# Mutations in a minibinder against an Onchocerca BACK domain-containing protein

The starting design is a helical minibinder of 63 residues that rests its first and third helices against a BACK domain-containing protein from Onchocerca.

Starting binder: MSEYEEYREVLREALEAFDGGDEEKAREIFARAYADDPEMAEAMFRVFKRFGRIILAALEEIE

Target, possibly one domain of the full protein: MKTMVLVELASQKTDALIQALIIVGSERSIFGGLMARQKIERIAAAKFQDIVQHKLFGSIPPIIFANIISRCDLHIEKEIDVVDAGIAWICQQEKSLISSALVFSRIRSAFLSRGDRNTIQERFKTLPNGEKARILIKYFIFNLN

Structure prediction before any mutation:
Amino acid sequence: MKTMVLVELASQKTDALIQALIIVGSERSIFGGLMARQKIERIAAAKFQDIVQHKLFGSIPPIIFANIISRCDLHIEKEIDVVDAGIAWICQQEKSLISSALVFSRIRSAFLSRGDRNTIQERFKTLPNGEKARILIKYFIFNLN
Amino acid sequence: MSEYEEYREVLREALEAFDGGDEEKAREIFARAYADDPEMAEAMFRVFKRFGRIILAALEEIE
Repeated sequence: MKTMVLVELASQKTDALIQALIIVGSERSIFGGLMARQKIERIAAAKFQDIVQHKLFGSIPPIIFANIISRCDLHIEKEIDVVDAGIAWICQQEKSLISSALVFSRIRSAFLSRGDRNTIQERFKTLPNGEKARILIKYFIFNLN
Repeated sequence: MSEYEEYREVLREALEAFDGGDEEKAREIFARAYADDPEMAEAMFRVFKRFGRIILAALEEIE
């Protein structure tokens, strides 16, 4: 019953959606059942740009964010939108390299044009505390060995 | 011990297991390192299986 109310509220308001994502990621023993969590992740994929703009976007747990951006029904225009979201996620709240690597491993770099890659490089130059993000871009987006 | 030092040792041990052909040992290494979070353990095992050398290189570069 409570999980159905959480799903219903998440479908109606971005604030409720963000809180639902944080809850299902932090209480996985309770929400380890697949259905409610999968529904909330699906709603987030459908409303991806809304959650990216939210002030608590960086509080979404890494494994939940990674699941969202891995979905084939992710509502984005271009894959560079996912790169931008990953960088914003790191910058809004301190992340470990390990958590960041999980997220960046899900970015489908094969869909990035050369123009997109140039845009990422230029955008990347101006990031404060950008060394971690720079390393992640180098190894995961540009596929260096 | 910092996150990077502890995790670096885990990754090196897992890489040695992969290089020796013992994927199950590598999985056990991650299960032990993330014993309180089995979903994260499996997720990181899969990332490392694909990107382990890259992650190690990134960790060394951050130092």

All structures and binding effects here are computed, and only experiments could confirm them.

On binder helix 1, E3, Y4 and Y7 meet target S96, L97 and I98. The binder's loop residue D37 pairs with target R28, and its E39, early in helix 3, with target R28 and R37. Helix 3 then lays M40, M44, V47 and F51 along a largely hydrophobic target surface of I98, L102, S105 and F140, and ends against target L97, I135 and Y139.

1. With F51->N and A57->K, predicted binding is stronger. On helix 3, the phenylalanine lay against target S105 and F140, whereas asparagine only grazes S105, and the lysine gives up alanine's contact with target Y139. Binder I54 and L59 also lose contacts, but Y4, Y7 and Y34 gain target K132, L97 and I98, respectively. Those gains may outweigh the losses, though neither mutation can be credited alone. Both enter the running best.

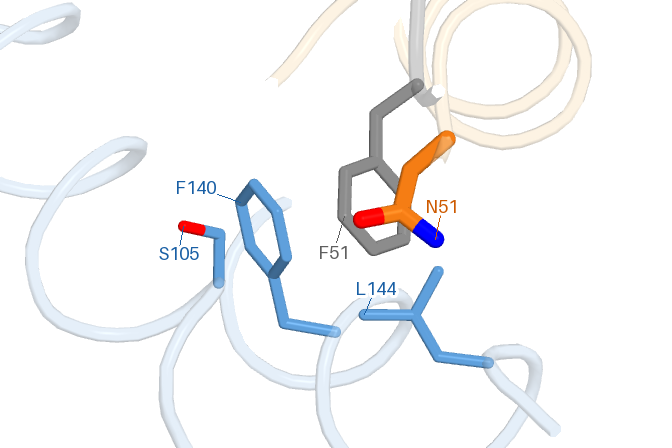
Binder F51->N beside target S105, F140 and L144, with the old side chain gray, the new one orange and target residues blue. The close-ups each come from a single predicted structure, whose polar contacts are dashed; the description keeps to bonds found in a majority of the models.

2. N51->F and I55->M make the modelled interaction stronger. The restored ring regains target S105 and F140. Binder I55 had no lasting contact in the running best, while the longer, flexible methionine reaches target I135 and F140, and binder I54 returns to target Y139. Fuller coverage of this hydrophobic patch is a plausible reason. The running best now carries F51, M55 and K57.

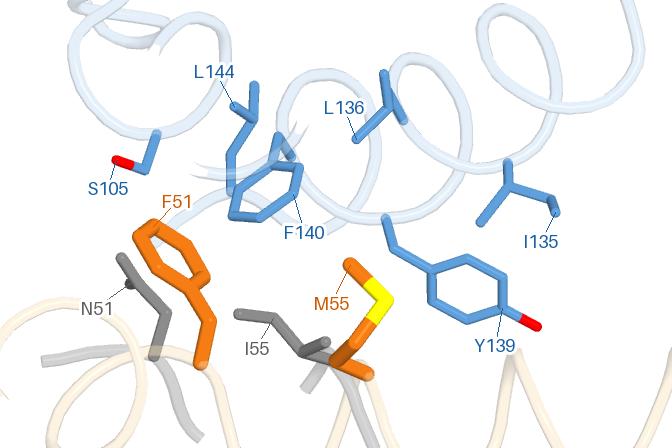
Binder N51->F and I55->M among target S105, I135, Y139 and F140.

3. Y7->F with M40->V is predicted to be very damaging. Without its hydroxyl, the helix 1 ring still contacts target L97 and I98. The shorter valine keeps target I63 and L102 but loses P62. Binder A43 and V47 also leave target L102, and binder E39 loses target R28, suggesting that this stretch of helix 3 loosens. Neither mutation is kept.

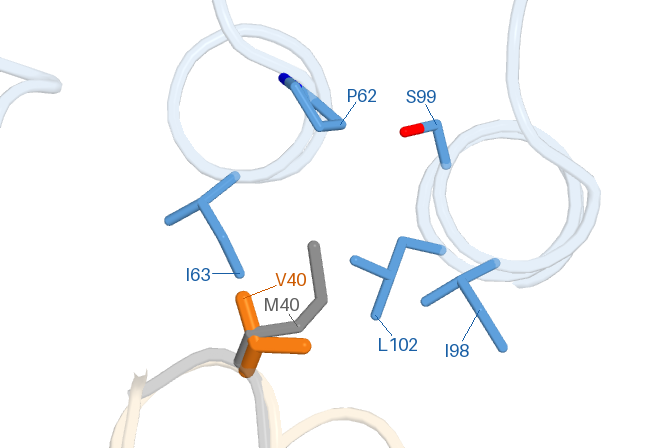
Binder M40->V near target P62, I63, I98 and L102.

4. After F51->N and E61->I, predicted binding is much weaker. N51 exchanges target S105 and F140 for a hydrogen bond and packing with Y139. Near the end of helix 3, isoleucine touches target F142 but cannot keep glutamate's salt bridge to K138. Since N51 was part of an improvement in trial 1, the lost charge pair is a reasonable suspect. The trial 2 design stays.

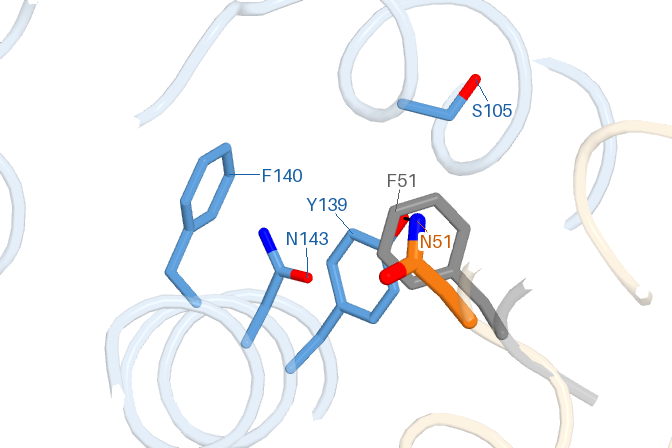
Binder F51->N with target S105, Y139, F140 and N143.

5. E3->L, E39->Q and M40->L leave the design far less likely to bind, by the model. In the running best, E3 hydrogen-bonds to the backbone of target L97, E39 pairs with target R28 and R37, and M40 covers target P62, I63 and L102. The variant cannot be placed reliably, so its contacts are unknown, but removing the carboxylates may cost it polar anchors. It is dropped.

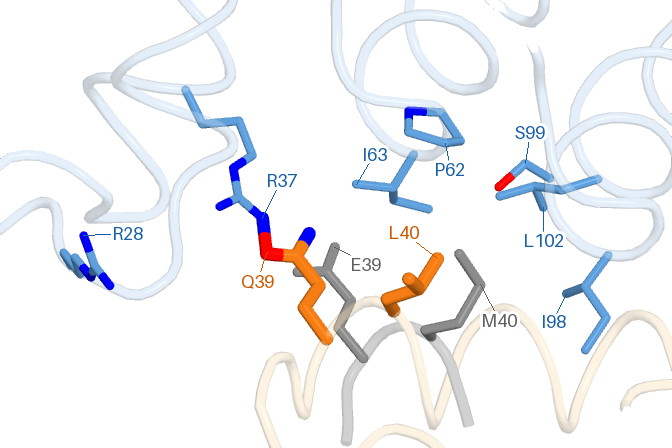
Binder E39->Q and M40->L near target R28, R37, P62, I63 and L102.

6. D37->Q, E39->S and A43->M are predicted to impair binding severely. Neutral Q37 loses target R28, and the short S39 only brushes target E27 and I63, pairing with neither arginine. On helix 3, M43 adds target I63 to alanine's contact with L102. The extra hydrophobic contact apparently cannot replace the salt bridges, and the running best stands.

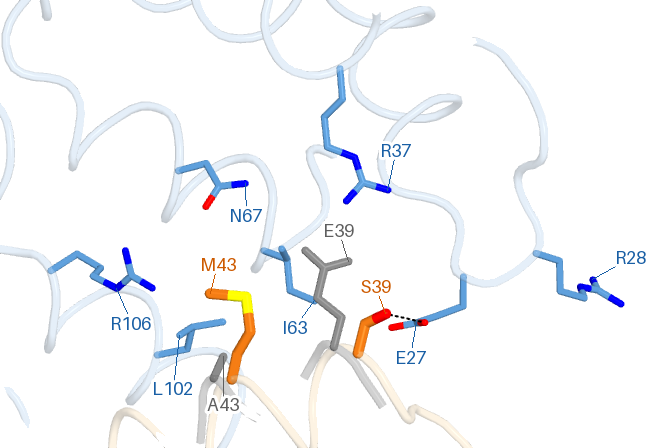
Binder A43->M and E39->S with target E27, R28, R37, I63 and L102.

7. With D37->N, E39->L and M44->L, the modelled interaction gets much weaker. L44 contacts target I98 as methionine did, but neither N37 nor L39 holds on to the target, and binder I54 leaves target Y139. As in trial 6, the likely cost is leaving target R28 and R37 without acidic partners. Nothing is carried forward.

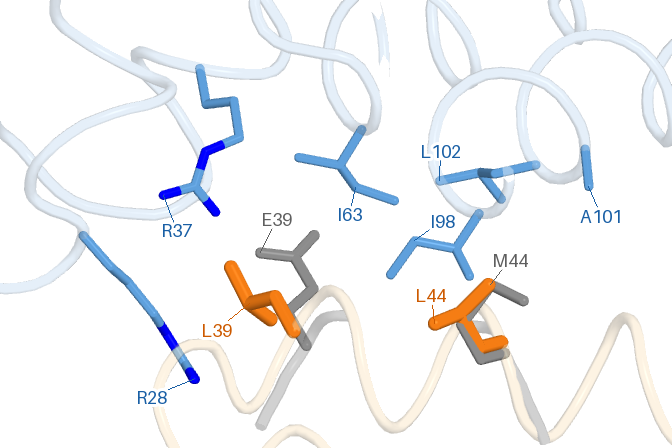
Binder E39->L and M44->L near target R28, R37, I63 and I98.

8. M40->V together with F51->N is predicted to be highly damaging. Both shrink helix 3 side chains, one that covered target P62, I63 and L102, and one that covered target S105 and F140. Less hydrophobic bulk at separate points could unseat the helix, but there is no dependable placement to show this. The pair is discarded.

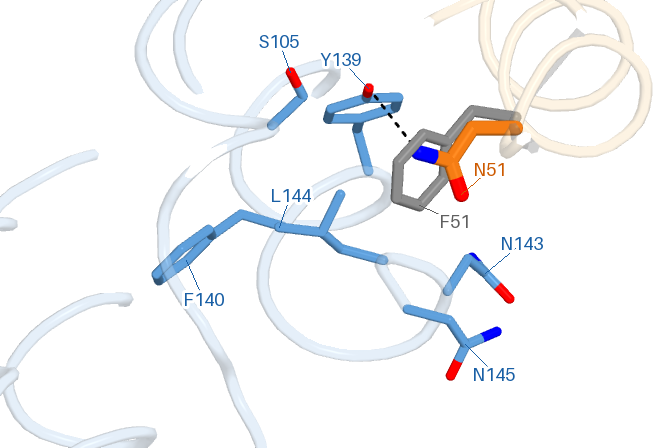
Binder F51->N beside target S105, Y139, F140 and L144.

9. V47->W, I54->V and A58->L give much weaker predicted binding. V47 sat among target L102, S105 and F140, while I54 and A58 lay against target Y139. Tryptophan and leucine may be too bulky where helix 3 approaches so closely, although the variant's position is too uncertain to establish a clash. The running best is unchanged.

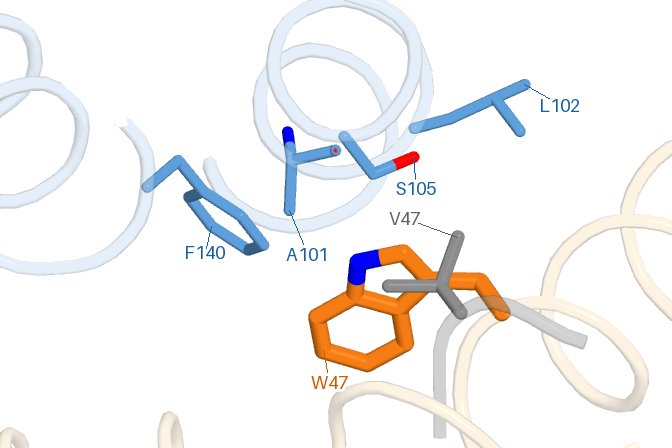
Binder V47->W among target A101, L102, S105 and F140.

10. By the model, Y4->F and R50->L make the design far less likely to bind. Y4 rested against target L97 and I135, whereas R50, on helix 3, only skimmed target S105. The mutations remove a hydroxyl and a positive charge, and no reliable complex emerges. The old contacts do not explain so large a loss. Neither is retained.

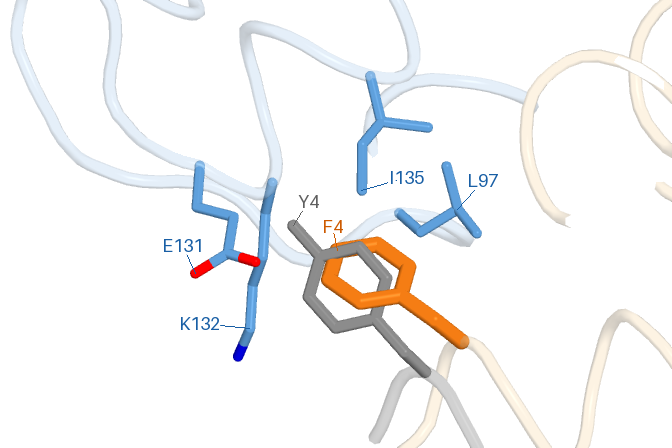
Binder Y4->F near target L97, E131, K132 and I135.

11. Predicted binding falls sharply with E3->A and R50->H. Alanine cannot supply glutamate's side-chain hydrogen bond to the backbone of target L97. That seems a likelier cause than altering R50's marginal contact with target S105, but R50 also changed in trial 10, and this variant has no trustworthy placement. It is set aside.

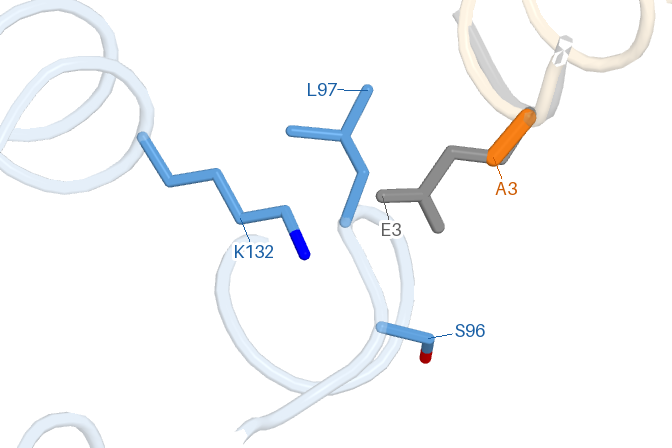
Binder E3->A, overlaid on the earlier design's pose, with target S96, L97 and K132.

12. E39->D and A58->M are predicted to impair binding greatly. Aspartate keeps the charge but has less reach, retaining target R37 while losing R28 and I63. M58 extends beyond target Y139 to L97, I135 and F140, and binder F51 gains target L144. However, binder E3 and M40 lose packing against target L97 and I63, respectively. Added bulk at one end may disturb the seating elsewhere. The trial 2 design remains.

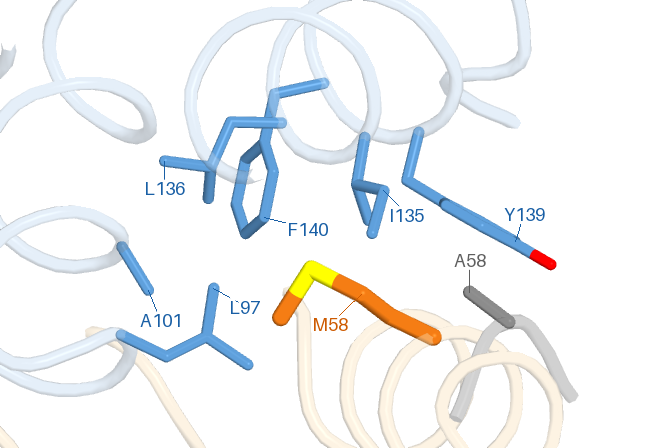
Binder A58->M among target L97, I135, Y139 and F140.

13. The modelled interaction gets far weaker with E3->D and M55->I. Aspartate, a methylene shorter, loses target S96 and L97, including the backbone hydrogen bond. The branched I55 keeps target F140 but trades I135 for A101. Although binder L59 gains target L97, binder M40 and A43 lose contacts. Side-chain reach may matter at either mutated site, and neither change is kept.

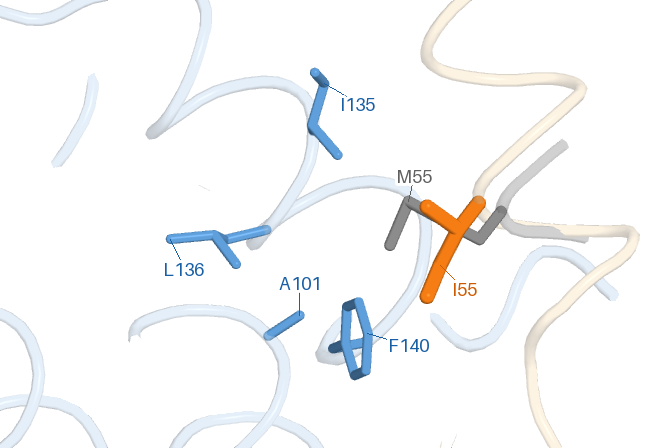
Binder M55->I with target A101, I135, L136 and F140.

14. Y4->L, V10->L and I54->T are predicted to be very damaging. They remove the ring that met target L97 and I135, enlarge a helix 1 residue with no persistent target contact, and put a smaller, polar side chain where isoleucine met target Y139. Lost hydrophobic packing is plausible, but the binding geometry is unresolved. The running best holds.

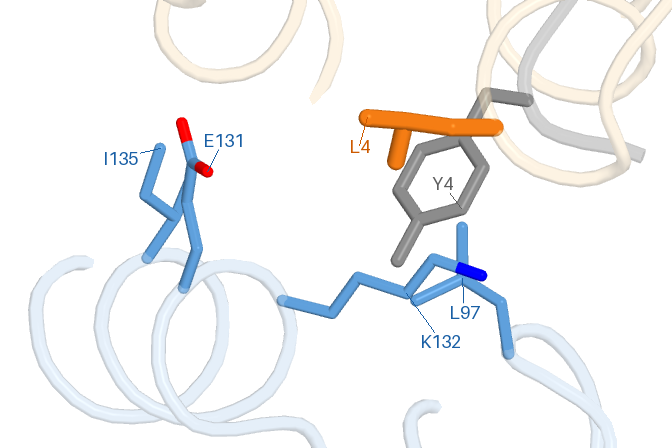
Binder Y4->L beside target L97, E131, K132 and I135.

15. With M40->V, F51->N and I54->K, predicted binding is stronger. The binder shifts, so that V40 keeps target P62 and L102 and exchanges I63 for I98. N51 moves from target S105 and F140 to L144, while K54 leaves target Y139 and just reaches N143 and L144. Binder M44 gains target A101, although Y4, D37 and V47 lose target L97, R28 and L102, respectively. Only I54->K separates this variant from trial 8, so the lysine makes the difference in this background. Its own contacts are too faint to explain that, and it may act by favoring the new seating. All three mutations join the running best.

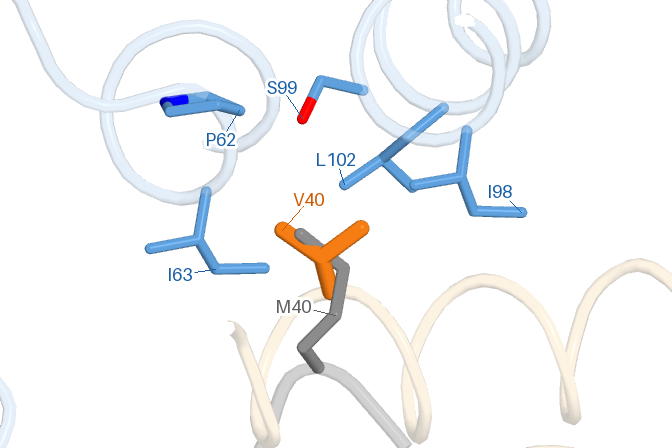
Binder M40->V among target P62, I63, I98, S99 and L102.

16. E3->W and M44->F make predicted binding much weaker. Tryptophan removes the carboxylate that bonded to the backbone of target L97, and a rigid phenyl ring may fit poorly where methionine nestled among target I98, A101 and L102. Without a credible placement, these effects remain conjecture. Both mutations are rejected.

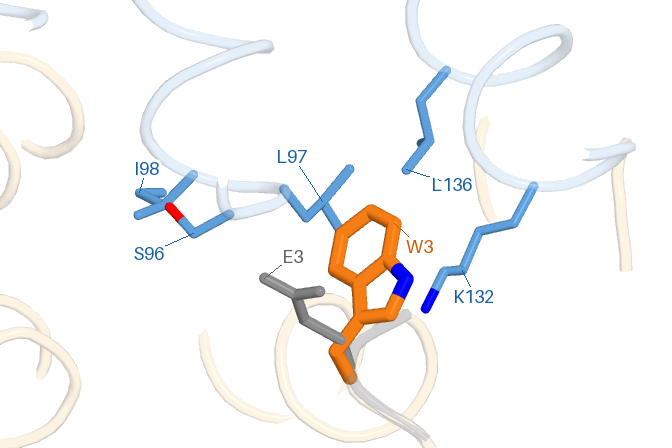
Binder E3->W, overlaid on the earlier design's pose, with target S96, L97, I98, K132 and L136.

The best design overall comes from trial 15, with far stronger predicted binding than the start. It carries M40->V, F51->N, I54->K, I55->M and A57->K, and its interface is modelled with confidence.

Final binder: MSEYEEYREVLREALEAFDGGDEEKAREIFARAYADDPEVAEAMFRVFKRNGRKMLKALEEIE

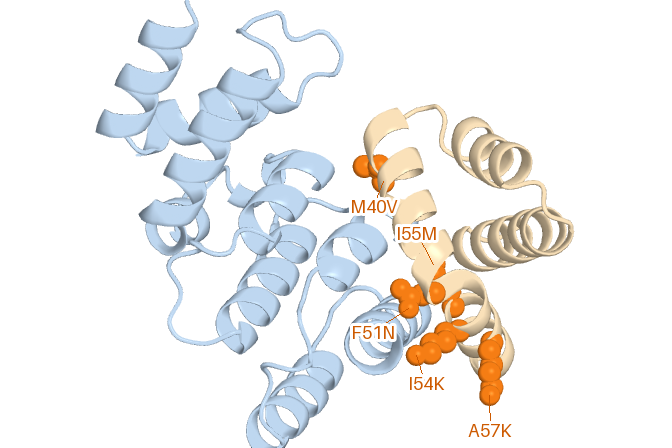
The final complex, with the target pale blue, the binder pale orange and side chains that differ from the start as orange spheres.

Against this target, the predictions favor a hydrophobic helical face supported by glutamates. Binder E3 hydrogen-bonds to the backbone of target L97, and binder E39 pairs with target R37, whereas salt bridges to target R28 are absent from the final interface. Every variant that replaces either glutamate, even with aspartate, has much weaker predicted binding, though each also carries other mutations.

The target's L97, I98, A101 and L102 patch is covered by binder aromatics Y7 and Y34 and by the small or flexible nonpolar V40, A43 and M44. Further along, binder V47 meets target S105, N51 and M55 meet target L144, and A58 and I62 cover target Y139, with I62 also reaching target I135. The predictions favor binder V40 and N51 as a pair only alongside K54. They argue against neutralizing or shortening the glutamates, replacing binder Y4, or adding bulk at binder positions 44, 47 and 58, although these cautions all rest on combined mutations.